The target was a DUF3889 domain-containing protein from Bacillales.

Target sequence: MKKAIVILSTVFFLVFSSQAHAEQSDYKKFGRIATAVIKEDYPGQPVKDYQYQGRQKLAENKVSDAFEFTVQENNAEKKVVVIVVHDLDNEKVLNISVKE

Starting binder: QRRRRITRRRRRRVLRKARRRLSRAEARAFRRNLNSQYELDEGADDEADDDEDLDAADAPAGDLTEEVLEVYFDLMFELEEELRRAA

This is the structural model for those sequences.
Amino acid sequence: MKKAIVILSTVFFLVFSSQAHAEQSDYKKFGRIATAVIKEDYPGQPVKDYQYQGRQKLAENKVSDAFEFTVQENNAEKKVVVIVVHDLDNEKVLNISVKE
Amino acid sequence: QRRRRITRRRRRRVLRKARRRLSRAEARAFRRNLNSQYELDEGADDEADDDEDLDAADAPAGDLTEEVLEVYFDLMFELEEELRRAA
Repeated sequence: MKKAIVILSTVFFLVFSSQAHAEQSDYKKFGRIATAVIKEDYPGQPVKDYQYQGRQKLAENKVSDAFEFTVQENNAEKKVVVIVVHDLDNEKVLNISVKE
Repeated sequence: QRRRRITRRRRRRVLRKARRRLSRAEARAFRRNLNSQYELDEGADDEADDDEDLDAADAPAGDLTEEVLEVYFDLMFELEEELRRAA
């Protein structure tokens, strides 16, 4: 009786946690990666604005996400788009490109 | 590109969630950035106030800190998925 209750509770917890993390990881991970690119390319420069420019389907299980950042450079604002291509099945980054 | 629309109820919910995780100054930066990306859908007749007093402070226009961006990615992914399902 006690062993069955513990096992059921553990399975329930794992299932619930997996669902929540998968959804956040799909979007949050790639946004964090894009942010890291900006932080390394523009060290110490403030981000003034951010805009998600959307997702494009490139193939059956491959999509691109476009993250636009407005950074301060040389007393001017500059828009920089980080495009992260990833696999929907395994969530691995396949390509990162930066467009100034 | 055209900005996506967001209902007043969805916008209020997102802002409430952001305020739980962010300081007032950070929440104002979050709100300003959210408003730049989404148009408010005028479908609701009730122009209910944003009962949160984000406009009252004298705080300067904030930069998007790393914490603001992390919260933004969490909440906006949920919003984008909801909007995609509704379309």

All structures and binding outcomes below were predicted by computation, and none was measured.

## Step 1: Positions 64, 69, 73 and 74

With the starting binder as the template, p.Leu64Tyr + p.Leu69Met + p.Phe73Asn + p.Asp74Leu gave a large predicted loss. The binder's loop residue Leu64 had lain along target residues Val47 to Tyr50. In helix 4, Leu69 and Phe73 had rested against target Tyr50, and Asp74 had paired with target Lys28. The variant could not be placed reliably, and no single replacement could be blamed.

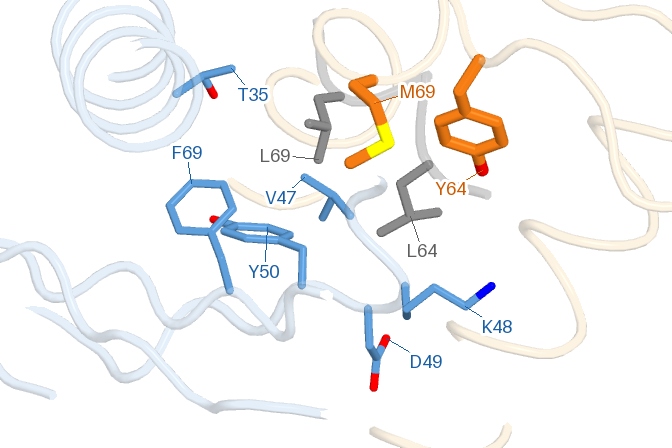
Replacements p.Leu64Tyr + p.Leu69Met are overlaid on the template pose near target Val47 to Tyr50, with old side chains gray, new ones orange and target residues blue. Only one of the repeated predictions is pictured each time, with dashes for its possible hydrogen bonds; the discussion ignores those that don't recur across predictions.

## Step 2: Positions 69 and 74

The pair p.Leu69Met + p.Asp74Tyr underperformed the template in silico. Methionine changed the shape of a side chain that had touched target Tyr50, while tyrosine removed the charge needed for the salt bridge to target Lys28. Either could have mattered, but the modelled complex was too uncertain to show new contacts.

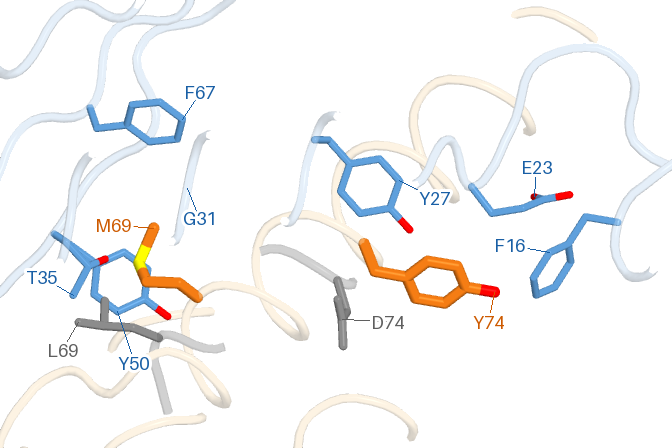
Replacements p.Leu69Met + p.Asp74Tyr are shown with target residues including Tyr27, Thr35 and Tyr50.

## Step 3: Position 32

The replacement p.Arg32Pro was computed to be strongly unfavorable. Binder Arg32, in helix 2, had only grazed target Lys48, yet the variant had no dependable pose. Proline lacks the backbone amide hydrogen that helices rely on, so a distorted helix was a likelier cause than the loss of that contact.

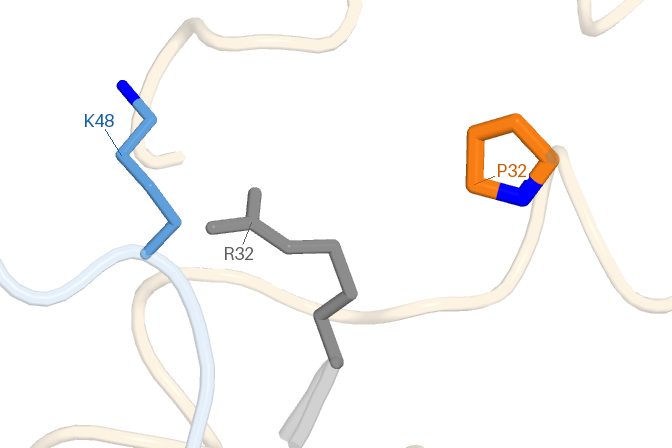
Replacement p.Arg32Pro is overlaid on the template pose beside target Lys48.

## Step 4: Positions 64 and 72

With p.Leu64Asp + p.Tyr72Phe, the design was predicted to bind more weakly. Aspartate put a charge where leucine had nestled against the target strand, and phenylalanine removed the hydroxyl from a helix 4 ring touching target Tyr50. The new arrangement remained uncertain, and the two effects could not be separated.

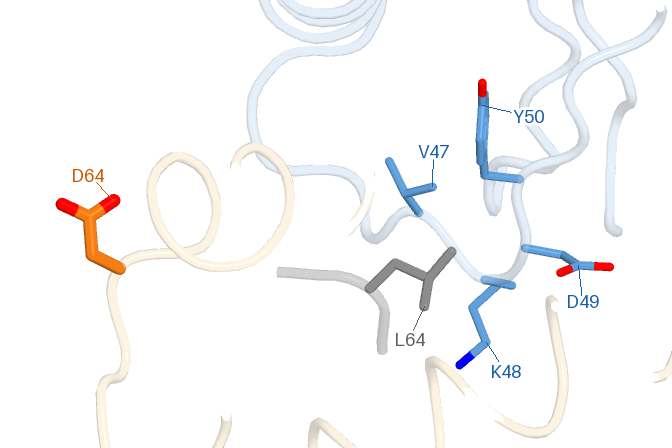
Replacement p.Leu64Asp is overlaid on the template pose along target Val47 to Tyr50.

## Step 5: Position 64

On its own, p.Leu64Glu produced a large predicted loss. Binder Leu64 had combined side-chain packing with a backbone hydrogen bond to target Val47, whereas the variant yielded no trustworthy pose. Glutamate could in principle make the same backbone bond, so the penalty probably came from replacing a nonpolar group with a negative charge near target Asp49.

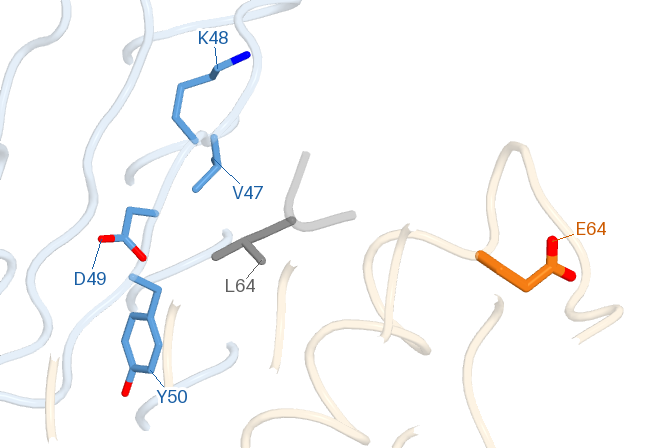
Replacement p.Leu64Glu is overlaid on the template pose along target Val47 to Tyr50.

## Step 6: Position 29

The variant p.Ala29Asn outperformed the template in silico and took its place. Alanine, in helix 2, had made no lasting contact, but asparagine hydrogen-bonded to target Asp49 and the backbone of target Tyr50. The binder also shifted: its Arg32 formed a salt bridge with target Asp49, and its Arg32 and Asn33 bonded to target Gln51, while its Gln37 let go of target Tyr50 and Gln51. This polar network along the strand plausibly explained the gain.

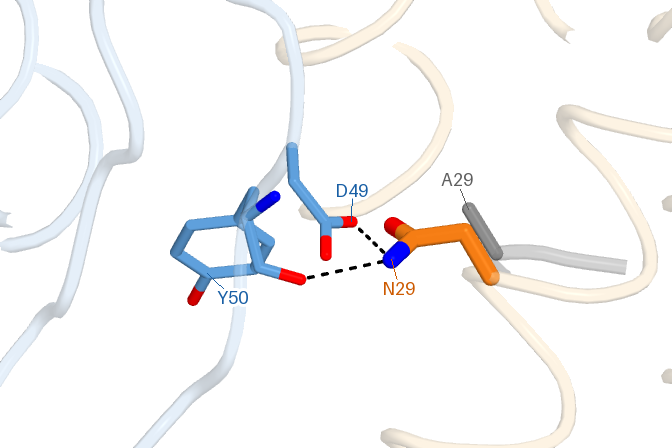
Replacement p.Ala29Asn is shown by target Asp49 and Tyr50, with the old binder overlaid on the new pose.

## Step 7: Positions 33 and 73

Combining p.Asn33Gln + p.Phe73Tyr was computed to be unfavorable. Binder Asn33, in helix 2, had hydrogen-bonded to target Gln51 and the backbone of target Tyr50 and Tyr52; the longer glutamine kept only the packing. Binder Tyr73 added hydrogen bonds to target Thr35 and the Gly31 backbone, but binder Glu66 lost its salt bridge to target Lys39. The new bonds apparently did not make up for those lost.

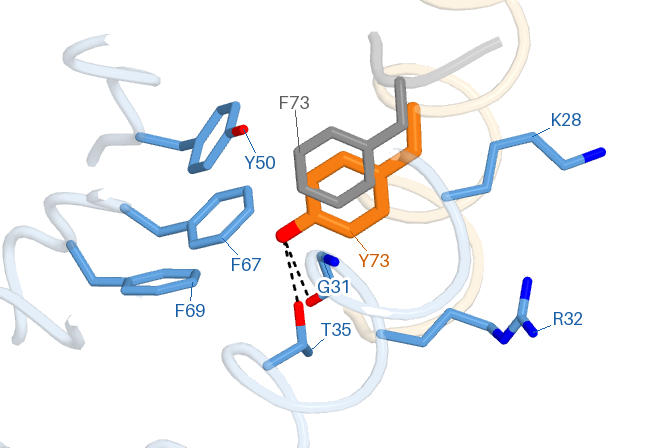
Replacement p.Phe73Tyr is shown among target residues including Gly31, Thr35 and Tyr50.

## Step 8: Positions 70 and 74

Predicted binding was essentially unchanged by p.Glu70Asp + p.Asp74Glu, and the template was retained. Both helix 4 positions kept their salt bridges, 70 with target Arg32 and 74 with target Lys28. These long, flexible partners could presumably accommodate acids of either length.

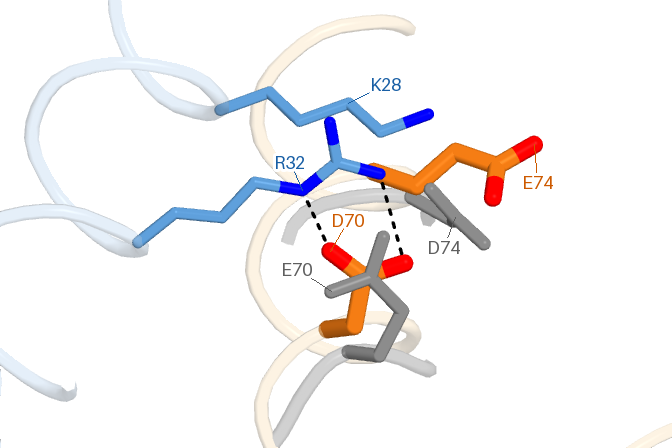
Replacements p.Glu70Asp + p.Asp74Glu are shown with target Lys28 and Arg32.

## Step 9: Position 33

A predicted loss followed p.Asn33Leu. Leucine still touched target Tyr50, but its side chain could make none of asparagine's hydrogen bonds. Nearby bonds also disappeared, from binder Asn29 to target Asp49 and from binder Arg32 and Ser36 to target Gln51. Together with step 7, this suggested that the site needed both an amide and a short reach.

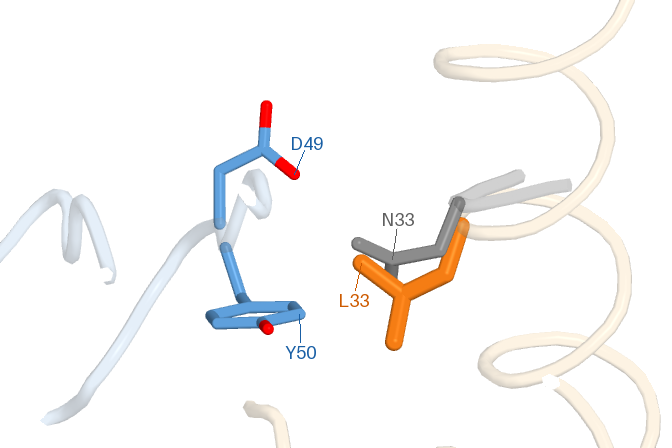
Replacement p.Asn33Leu is shown by target Asp49 and Tyr50, with the old binder overlaid on the new pose.

## Step 10: Positions 32, 33, 66 and 69

The set p.Arg32His + p.Asn33Val + p.Glu66His + p.Leu69His underperformed severely in silico. It removed the binder's salt-bridge partners for target Asp49 and Lys39, the amide facing the strand, and a leucine lying against target Tyr50 and Phe69. No credible pose emerged, and each replacement's share remained unknown.

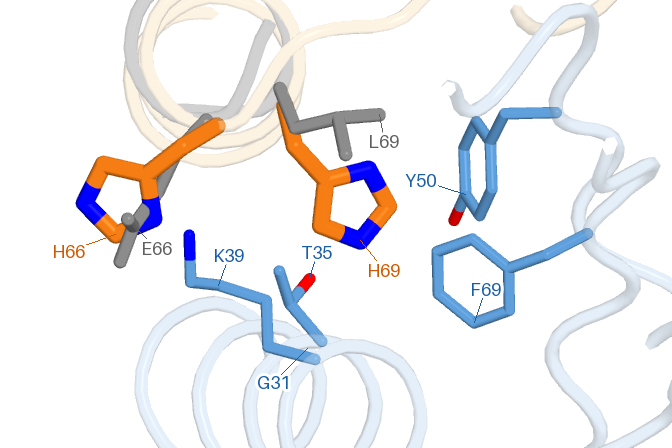
Replacements p.Glu66His + p.Leu69His are overlaid on the template pose near target Lys39, Tyr50 and Phe69.

## Step 11: Positions 64, 66, 69 and 72

The variant p.Leu64Ala + p.Glu66Lys + p.Leu69Ile + p.Tyr72Arg was predicted to bind far more weakly. Alanine shortened the loop's packing group, lysine reversed the charge facing target Lys39, and the other two replacements altered side chains around target Tyr50. Repulsion and poorer packing were plausible causes, although no reliable complex was available to check them.

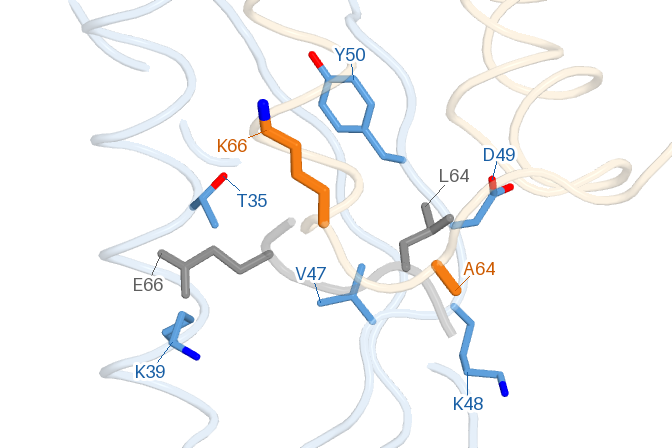
Replacements p.Leu64Ala + p.Glu66Lys are overlaid on the template pose near target Lys39 and Val47 to Tyr50.

## Step 12: Positions 64 and 70

The pair p.Leu64Ile + p.Glu70Gly brought a predicted gain, and both entered the template. Binder Ile64 kept the backbone bond to target Val47 and the packing from Val47 to Asp49, but no longer reached Tyr50. Glycine gave up the salt bridge to target Arg32, while binder Phe73 gained contact with target Phe67. These contacts did not readily explain the improvement.

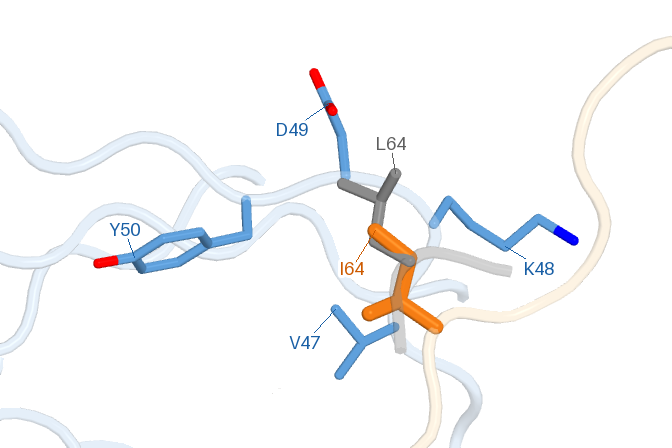
Replacement p.Leu64Ile is shown along target Val47 to Tyr50.

## Step 13: Positions 1 and 64

Introducing p.Gln1Ser + p.Ile64Phe was computed to be about neutral, so neither was kept. The binder's first residue made no persistent target contact in either form. Its Phe64 reproduced the contacts of isoleucine, although its Phe73 lost touch with target Phe67. Position 64 thus appeared to tolerate a larger hydrophobic group.

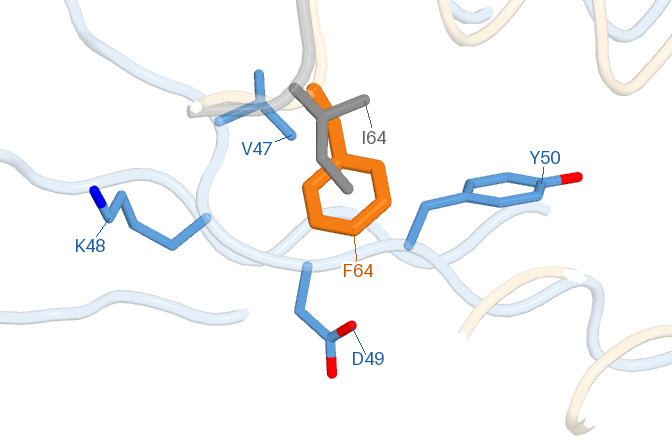
Replacement p.Ile64Phe is shown along target Val47 to Tyr50.

## Step 14: Positions 10, 70, 72 and 80

With p.Arg10Gln + p.Gly70Glu + p.Tyr72Ile + p.Glu80His, the design was predicted to bind more tightly and became the template. In helix 4, Glu70 restored the salt bridge to target Arg32, and Ile72 maintained packing against target Tyr50. Where binder Glu80 had made no stable contact, histidine bonded to the backbone of target Gln24 and rested on target Asp26, perhaps also relieving repulsion between acids. Position 10, in helix 1, stayed out of the interface, and binder Phe73 lost contact with target Lys28 and Phe67. No replacement could be credited alone.

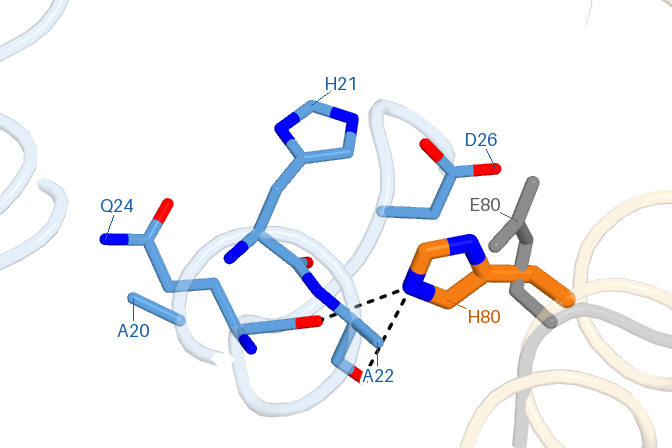
Replacement p.Glu80His is shown with target residues including Gln24 and Asp26.

## Step 15: Positions 29 and 66

The combination p.Asn29Arg + p.Glu66Gln gave a large predicted loss. Arginine merely brushed target Lys48 and Tyr50, forfeiting asparagine's hydrogen bonds, and glutamine lay against target Thr35 instead of pairing with target Lys39. The binder shifted, and its Arg32 and Asn33 lost their bonds to target Gln51. Both the disturbed network and the missing salt bridge may have contributed.

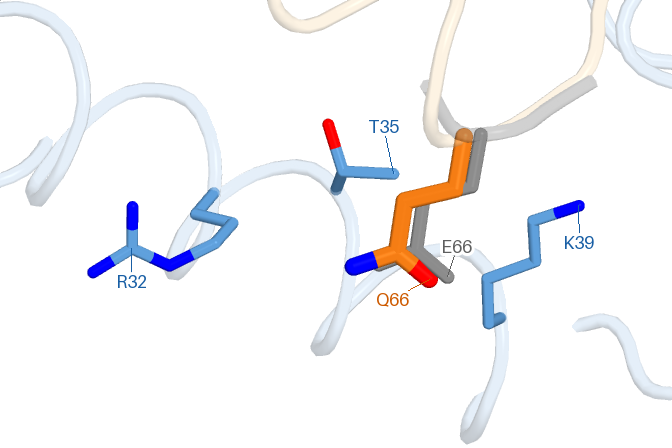
Replacement p.Glu66Gln is shown by target Arg32, Thr35 and Lys39, with the old binder overlaid on the new pose.

## Step 16: Positions 32, 63, 69 and 73

The set p.Arg32Ala + p.Asp63Tyr + p.Leu69Phe + p.Phe73Asn was computed to be highly unfavorable. Binder Arg32 and the loop residue Asp63 had formed salt bridges with target Asp49 and Lys48, respectively, while binder Leu69 and Phe73 had packed around target Tyr50. The variant could not be positioned with confidence, so the cause remained unresolved.

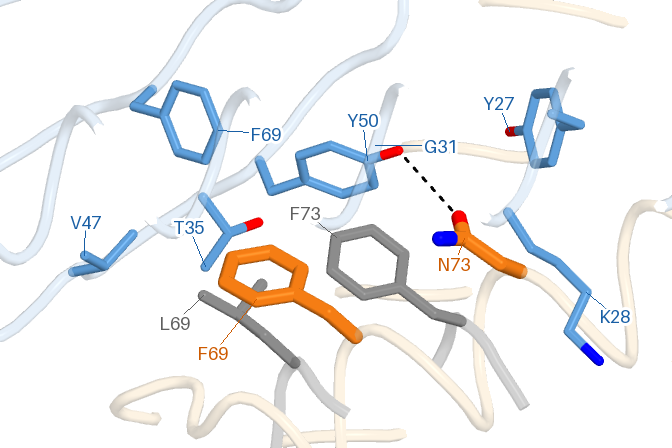
Replacements p.Leu69Phe + p.Phe73Asn are shown with target residues including Gly31, Thr35 and Tyr50.

## What the predictions favored

The best design came from step 14 and far outperformed the start in silico. It carried p.Arg10Gln + p.Ala29Asn + p.Leu64Ile + p.Tyr72Ile + p.Glu80His, and its interface was modelled with confidence.

Final binder: QRRRRITRRQRRRVLRKARRRLSRAEARNFRRNLNSQYELDEGADDEADDDEDLDAADAPAGDITEEVLEVIFDLMFELHEELRRAA

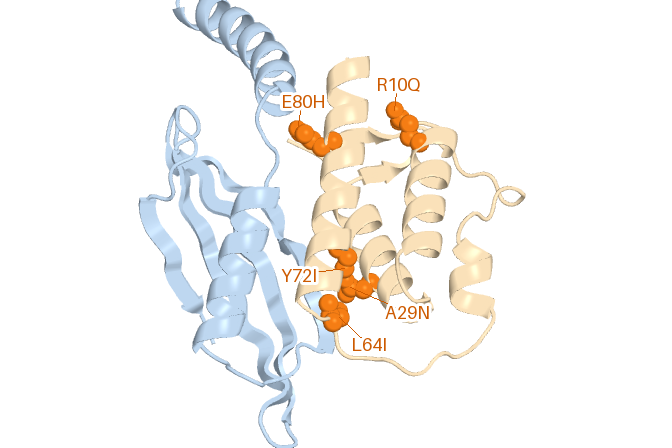
The final complex is shown with the target pale blue, the binder pale orange and side chains that differ from the start as orange spheres.

The predictions favored short amides at binder positions 29 and 33, hydrogen-bonded to the target strand from Asp49 to Tyr52 and supported by binder Arg32. At position 64 they favored a hydrophobic residue, such as isoleucine or phenylalanine, with its backbone bonded to target Val47. Binder Leu69, Ile72 and Phe73 supplied a nonpolar surface around target Tyr50.

Acids at binder positions 63, 66, 70 and 74 met target Lys48, Lys39, Arg32 and Lys28, respectively, and binder His80 reached the target loop at Gln24. None of these was tested alone, and the acid at 70 appeared dispensable.

The clearest choices to avoid were proline at binder position 32, leucine at 33 and a negative charge at 64. Combined replacements also argued, less directly, against lengthening the side chains at 29 and 33, removing the acid at 66, or making 69 and 73 polar.